# A nanobody against a DUF1934 domain protein

A tyrosine on one of the target's strands stands out in this site, flanked by two phenylalanines from the starting nanobody's CDR3. The target is a DUF1934 domain-containing protein from a Clostridiales bacterium. Every structure and every judgment of binding here comes from prediction, with no measurement behind it.

Target sequence: MTKNVMISIRGFELGEPGEDITVEAKGDYHYVNGKHYIRYDETTDEPGKVTNNIIKISPNQIEIIKKGVANTTMIFDLDNVTIANYKVPYGQLLLEIDTYLMNIHISDELITVLLNYRLKSNNEVISSNQTEIKVNPDR

Starting nanobody: QVQLQESGGGLVQAGGSLRLSCAASGSSIRNKIVGWYRQAPGKQREFVAISIGGDEKYAGSVKGRFTISRDNAKNTVYLQMNSLEPEDTAVYYCNVFRGYYFYWGQGTQVTVSA

Backbone model:
Amino acid sequence: MTKNVMISIRGFELGEPGEDITVEAKGDYHYVNGKHYIRYDETTDEPGKVTNNIIKISPNQIEIIKKGVANTTMIFDLDNVTIANYKVPYGQLLLEIDTYLMNIHISDELITVLLNYRLKSNNEVISSNQTEIKVNPDR
Amino acid sequence: QVQLQESGGGLVQAGGSLRLSCAASGSSIRNKIVGWYRQAPGKQREFVAISIGGDEKYAGSVKGRFTISRDNAKNTVYLQMNSLEPEDTAVYYCNVFRGYYFYWGQGTQVTVSA
């Protein structure tokens, strides 16, 4: 994998008709201490704001760190329900992430991640989601 | 992609009321986490109200005066603002949480005169 990369992310809610969530970005890639780090910025529909993202890929865990208007760390782990804490100026939003499928493929030419997970609040399922992350060399 | 359009802002005297609307498209708001935030000039954007799975949460400064609601048939989120104070002057943004993204509207200006 090259230092400069192209990132493509597609997400959708399972069982809901509607448009996919898509992100296309350029970023950078680092491999440090057995972990793959992908960094990219994304433009949102938020006025004048850019969200900074870090994706950390470990053998058994995906971590996504977002910094913007709302800061959060999301941990995807097949063995554990994890807590995402969305820190906002006067409070926090706690969501449970229940990951039930995680496929990771890593090569010099392609990194792919496929996640199926439920978001929960107060033991109620808010959504069931699939997310596909693709990372390609930027040549 | 989710698109949000706010309306209902304007100029109002202290003690007055406004109702903000946020029309959503590209996704249903049914069972989604929806909210309202505001940003005064020179300040950071701050939390106002959020609706999660039938529960509602408010910032302490607006509790008892503001009410979040939704109309699933119109795919629209509302903020009823009563007993408005000059300190409520801000651009108000609605948002929807879908996937692991927050989607924001363009904002609507609320100005409360003394």
């Amino acid at each position: 994998m090259t230092k400069n990369v192209m990132i493509s992310i597609r997400g959708f809610e399972l069982g809901e008709p509607g448009e996919d969530i898509t992100v296309e970005a350029k970023g950078d890639y680092h491999y440090v201490n057995g972990k793959h780090y992908i960094r990219y910025d994304e433009t949102t529909d938020e006025p004048g704001k850019v969200t900074n993202n870090i994706i950390k890929i470990s053998p058994n865990q995906i971590e996504i760190i977002k910094k913007g208007v709302a800061n959060t760390t999301m941990i995807f782990d097949l063995d554990n329900v994890t807590i995402a804490n969305y820190k906002v100026p006067y409070g926090q939003l706690l969501l449970e992430i229940d990951t039930y499928l995680m496929n990771i493929h890593i090569s010099d030419e392609l990194i792919t991640v496929l996640l199926n997970y439920r978001l929960k609040s107060n033991n109620e399922v808010i959504s069931s989601n699939q997310t596909e992350i693709k990372v390609n060399p930027d040549r | 992609q989710v698109q949000l359009q706010e309306s209902g802002g304007g100029l109002v005297q202290a003690g007055g009321s406004l109702r903000l609307s946020c029309a959503a498209s590209g996704s249903s708001i049914r069972n989604k986490i929806v909210g309202w935030y505001r940003q005064a000039p020179g300040k950071q954007r701050e939390f106002v109200a959020i609706s999660i799975g039938g529960d509602e949460k408010y910032a302490g400064s607006v509790k008892g005066r503001f009410t979040i609601s939704r109309d699933n048939a119109k795919n629209t989120v509302y903020l009823q603002m009563n007993s408005l104070e000059p300190e409520d002057t801000a651009v108000y943004y609605c948002n929807v949480f879908r996937g692991y993204y927050f989607y924001w509207g363009q904002g609507t200006q609320v100005t409360v005169s003394a």

Numbering is sequential along each chain and follows no antibody scheme. The tyrosine is target Tyr86, and the binder's phenylalanines are Phe97 and Phe102. Elsewhere, binder Lys32 and Arg98 form salt bridges with target Glu13. Each mutant is built on the best design so far and compared with it.

## K57I

With K57I, in CDR2, the nanobody is far more likely to bind, by the model. Lys57 has no lasting contact, whereas isoleucine lies against target Val88, Tyr90, Gly91, Gln92 and Leu93. A branched hydrocarbon plausibly suits this largely nonpolar turn better than a flexible, charged chain. The pose also shifts, bringing binder Asn31 to target Ile126 and binder Gly26 to target Glu19, so the gain may not be purely local. The change is kept.

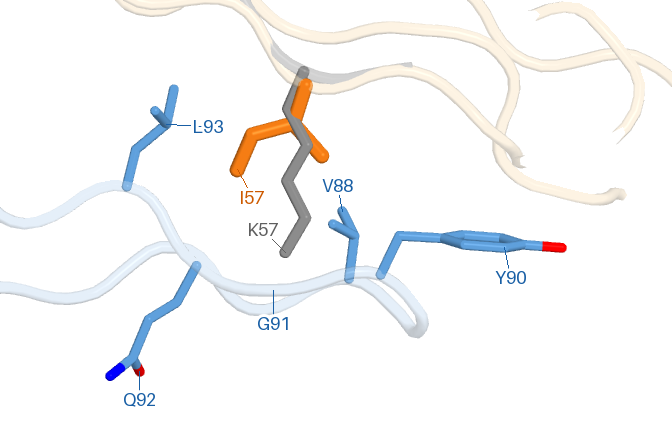
K57I by target Val88 and Tyr90 through Leu93, with the old binder overlaid on the new pose, the old side chain gray, the new one orange and target residues blue. The close-ups each come from a single predicted structure, whose polar contacts are dashed; the text counts only contacts that most of the models share.

## F97N

F97N, in CDR3, ranks worse. The phenylalanine rests against target Thr72 and Tyr86, while asparagine only grazes Tyr86. A small polar amide probably cannot replace the ring's broad nonpolar face, and Phe97 stays.

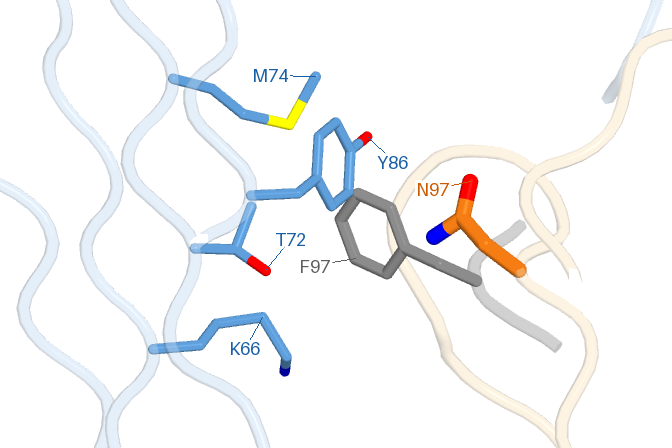
F97N with target Lys66, Thr72, Met74 and Tyr86.

## N95Y

The N95Y mutant is less likely to bind, by the model. Asn95, at the base of CDR3, hydrogen-bonds to target Tyr86; the larger tyrosine finds no consistent partner. Binder Tyr37 loses its own bond to Tyr86 too, suggesting that extra bulk disturbs this polar arrangement. Asn95 is retained.

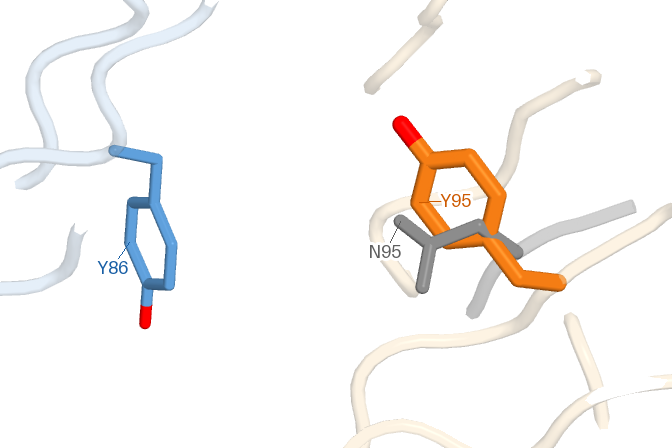
N95Y beside target Tyr86.

## R98H

R98H leaves the ranking about the same. Histidine keeps this CDR3 position's contact with target Ile21 but gives up arginine's salt bridge to Glu13 and hydrogen bond to the Glu19 backbone. New contacts, such as binder Tyr100 bonding to the target Gly11 backbone, may compensate. The change is not adopted.

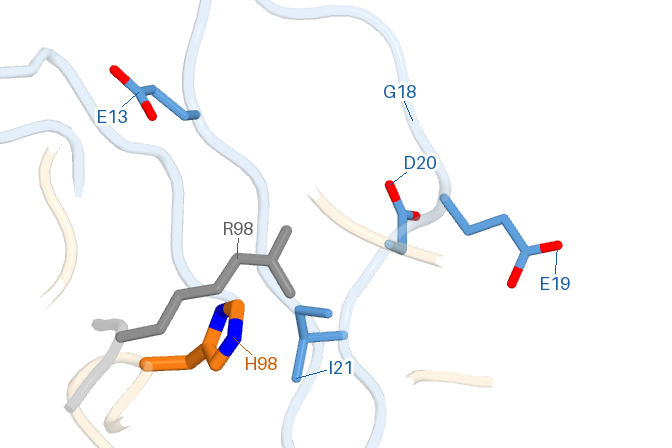
R98H with target Glu13 and Gly18 through Ile21.

## I57T/Y100N

Together, I57T and Y100N rank far worse, and both are dropped. Threonine loses isoleucine's hold on the target turn. In CDR3, asparagine gives up tyrosine's contacts with target Ile9, Ile21, Val23 and Thr131, instead touching Met74 and hydrogen-bonding to Tyr86 and Tyr117. The pose shifts, leaving binder Asp55 near the like-charged target Glu124. Lost nonpolar contact is a plausible cause, but neither change can be blamed alone.

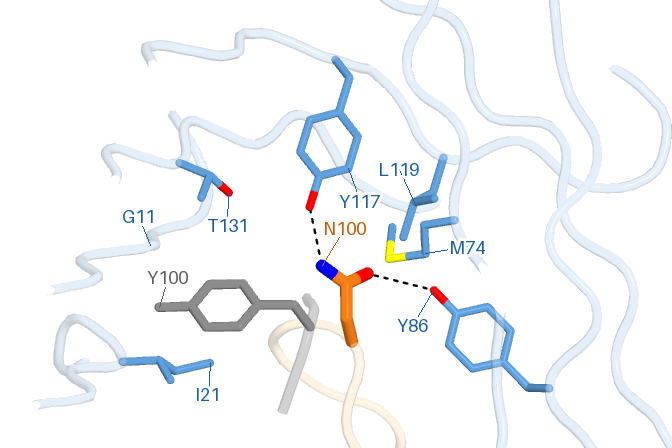
Y100N among target Gly11, Ile21, Met74, Tyr86, Tyr117, Leu119 and Thr131.

## F97L

F97L makes binding less likely, by the model. Leucine still meets target Tyr86 but no longer reaches Thr72. Since asparagine also falls short here, the position seems to need the size or flat shape of the ring as well as nonpolar character. Phe97 remains.

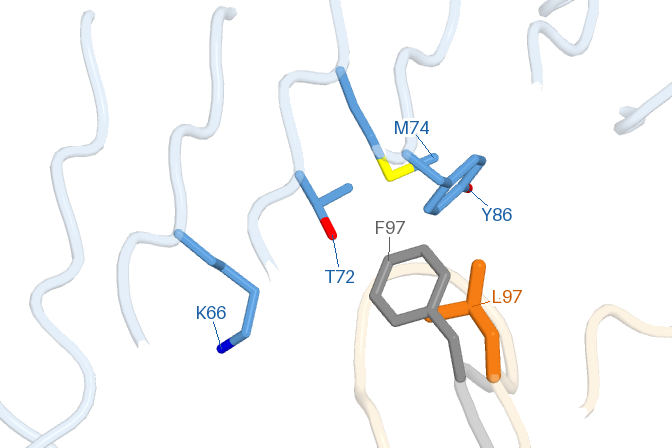
F97L with target Lys66, Thr72, Met74 and Tyr86.

## S51G

S51G ranks better and joins the best design so far. Serine and glycine at this CDR2 position both merely brush target Leu93. Elsewhere, binder Trp104 gains contact with target Ala70, while binder Asn31 loses its hydrogen bond to the target Ile126 backbone. These contacts do not explain the improvement.

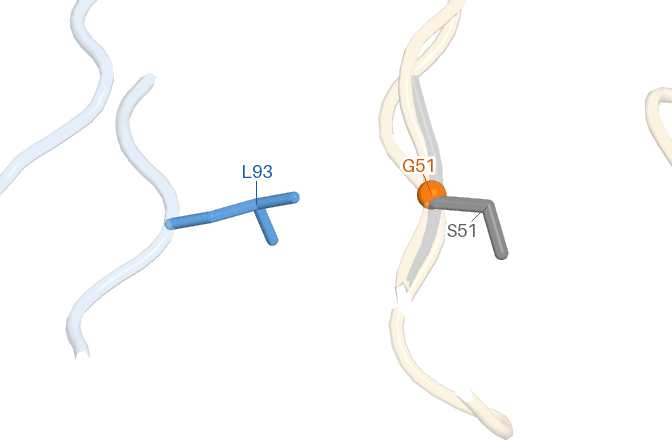
S51G near target Leu93.

## F102L

The ranking holds roughly level with F102L. Phe102 spreads across target Lys66, Ala70, Asn71, Thr72 and Tyr86, and leucine keeps only Tyr86. Covering that tyrosine may be enough at this CDR3 position, which tolerates leucine better than position 97 does. With nothing gained, Phe102 stays.

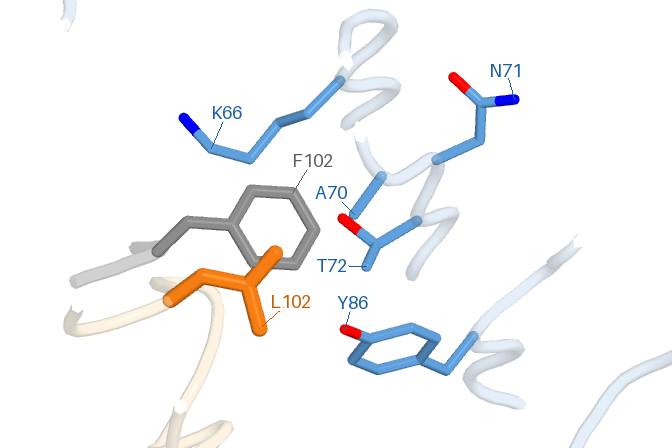
F102L with target Lys66, Ala70, Asn71, Thr72 and Tyr86.

## S27N

S27N, in CDR1, is about as likely to bind as the best design so far, by the model. Serine only skims target Glu13, whereas asparagine touches Gly18 and hydrogen-bonds to the Glu19 backbone. Binder Gly26 loses its bond to Glu19, so one link may simply replace another. Ser27 is kept.

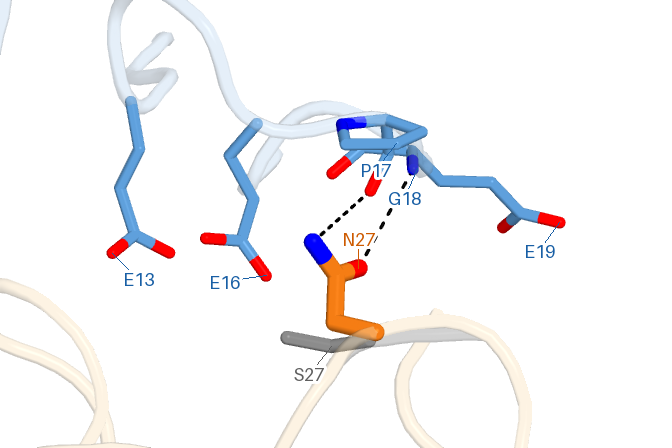
S27N beside target Glu13 and Glu16 through Glu19.

## Y100W

Y100W ranks about the same and is set aside. Tryptophan preserves contact with target Ile9, Ile21 and Thr131 and adds Val23, but loses tyrosine's hydrogen bonds with Ile21 and Lys66. The larger ring may be trading polar contact for nonpolar surface.

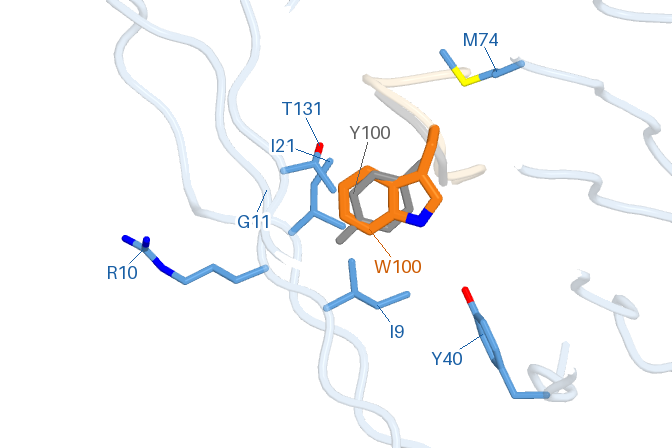
Y100W among target Ile9, Arg10, Gly11, Ile21, Tyr40, Met74 and Thr131.

## I52L/G99L

The I52L/G99L mutant is more likely to bind, by the model, and both changes carry forward. In CDR2, Leu52 settles against target Leu95 and Ile126, which isoleucine only brushes. In CDR3, Gly99 makes little contact, whereas leucine lies across target Gly11, Phe12, Glu13, Ile21 and Asn129. Both appear to fill underused space with nonpolar side chains, though this comparison cannot divide the credit.

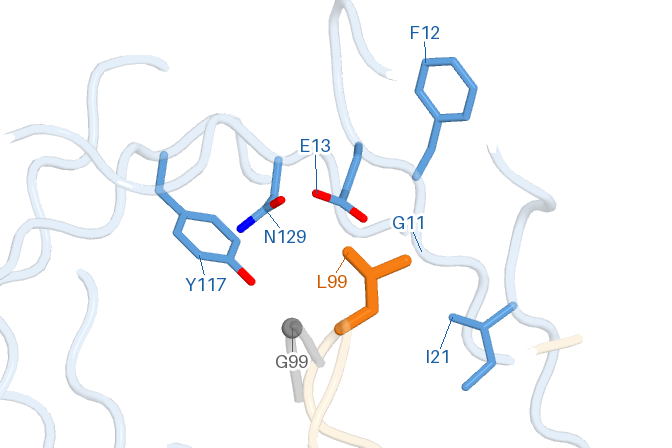
G99L with target Gly11, Phe12, Glu13, Ile21, Tyr117 and Asn129.

## L99R

L99R ranks far worse, so Leu99 stays. Arginine still touches target Gly11, Phe12 and Ile21 and hydrogen-bonds to the Gly11 backbone, but loses Glu13 and Asn129. Binder Arg98 also loses its salt bridge to Glu13, and binder Tyr100 its bonds to the backbones of target Ile64 and Lys66. A long, charged side chain probably fits this spot poorly and unsettles its neighbors.

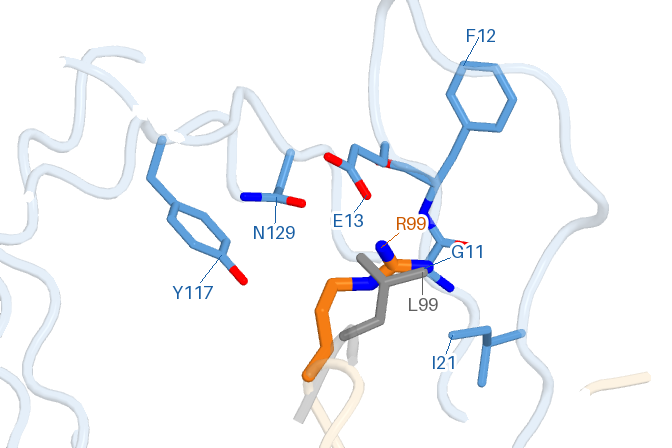
L99R with target Gly11, Phe12, Glu13, Ile21, Tyr117 and Asn129.

## G26Q

G26Q makes little difference to the ranking and is not kept. Gly26, in CDR1, shares a backbone hydrogen bond with target Glu19, while glutamine only glances off Gly18 and Glu19. That bond appears dispensable, as R98H, F102L and S27N also lose it without clear cost.

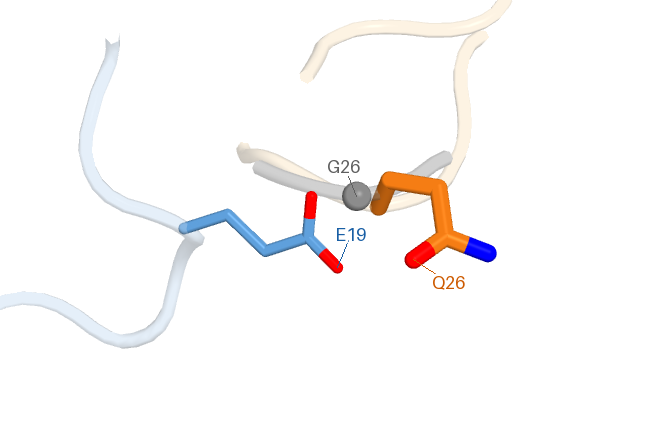
G26Q beside target Glu19.

## L52G

With L52G, the nanobody is far less likely to bind, by the model. Removing the side chain abandons target Leu95 and Ile126, leaving only slight contact with Leu93. Binder Asn31 also loses its bond to the Ile126 backbone. This hydrophobic patch seems to need cover, and glycine may loosen CDR2 besides. Leu52 stays.

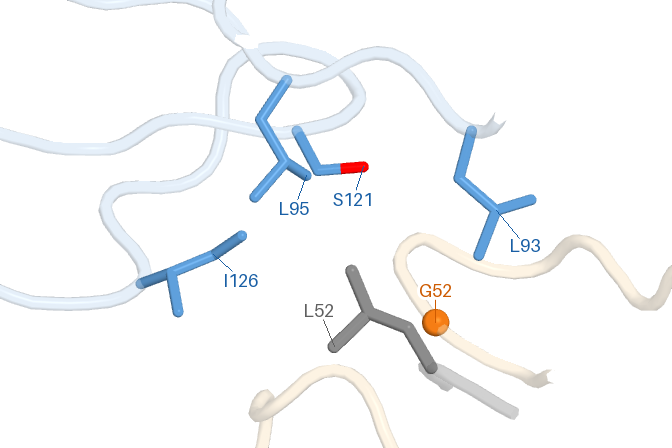
L52G near target Leu93, Leu95, Ser121 and Ile126.

## I57Y/Y103V

I57Y/Y103V ranks far worse and is discarded. Tyr57 touches target Gly91 and Leu93 but misses isoleucine's other partners, Val88, Tyr90 and Gln92. In CDR3, Tyr103 has only faint contact with target Ile21, and valine has no lasting partner. A poor fit of the ring against the turn is a reasonable suspect, although neither change is tested alone.

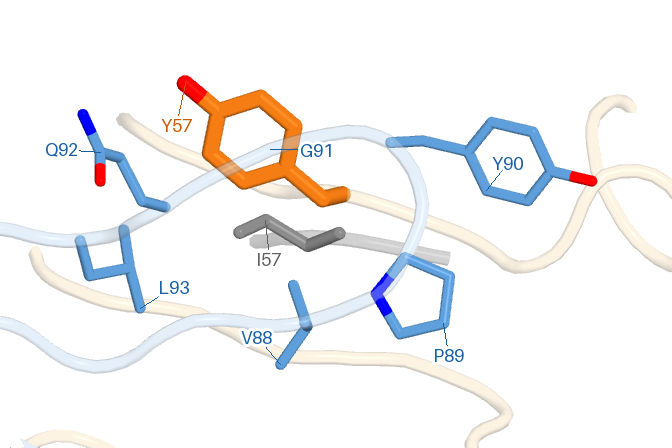
I57Y against the target stretch from Val88 through Leu93.

## D55E/Y100R

D55E/Y100R ends up about even in the ranking, and neither change is adopted. In CDR2, glutamate reaches target Leu93, which aspartate only grazes. By now, binder Tyr100 lies against target Ile64, Lys66, Thr72 and Met74, hydrogen-bonding to all but the methionine. Arginine keeps Met74 and a backbone bond to Lys66, but puts its positive charge near that lysine. The changes may offset each other; the contacts do not settle it.

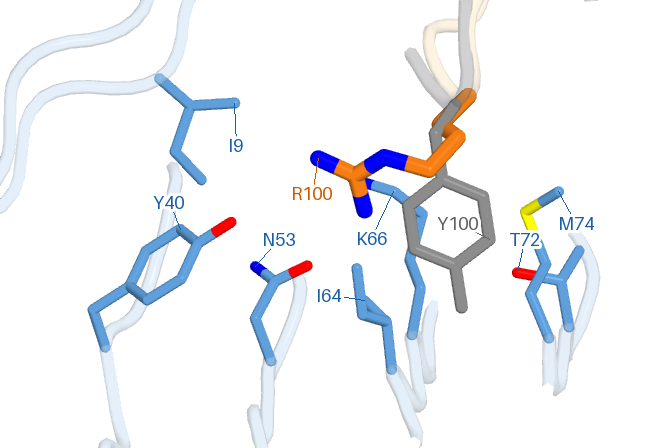
Y100R among target Ile9, Tyr40, Asn53, Ile64, Lys66, Thr72 and Met74.

## The final design

The best design overall is S51G/I52L/K57I/G99L. It ranks far better than the start, and its interface is predicted with confidence.

Final nanobody: QVQLQESGGGLVQAGGSLRLSCAASGSSIRNKIVGWYRQAPGKQREFVAIGLGGDEIYAGSVKGRFTISRDNAKNTVYLQMNSLEPEDTAVYYCNVFRLYYFYWGQGTQVTVSA

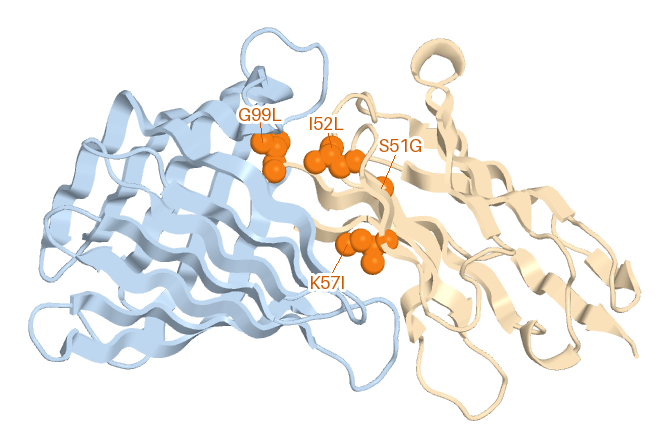
The final complex, with the target pale blue, the binder pale orange and side chains that differ from the start as orange spheres.

## What this target wants

The predictions favor well-fitted nonpolar side chains at several binder positions. In CDR2, isoleucine at 57 covers the target's Val88 to Leu93 stretch, and leucine at 52 covers Leu95 and Ile126. In CDR3, phenylalanine at 97 meets target Thr72 and Tyr86, while leucine at 99 fills the space by Phe12 and Ile21. The model also prefers asparagine to tyrosine at 95 and, for unclear reasons, glycine to serine at 51.

Binder positions 26, 27, 98, 100 and 102 each accept a substitution with little predicted effect, even where hydrogen bonds or a salt bridge disappear. The predictions argue against stripping the side chain from 52, shrinking the ring at 97, or putting arginine at 99 or lysine at 57. Threonine or tyrosine at 57 and asparagine at 100 also deserve caution, though each is seen only alongside another change.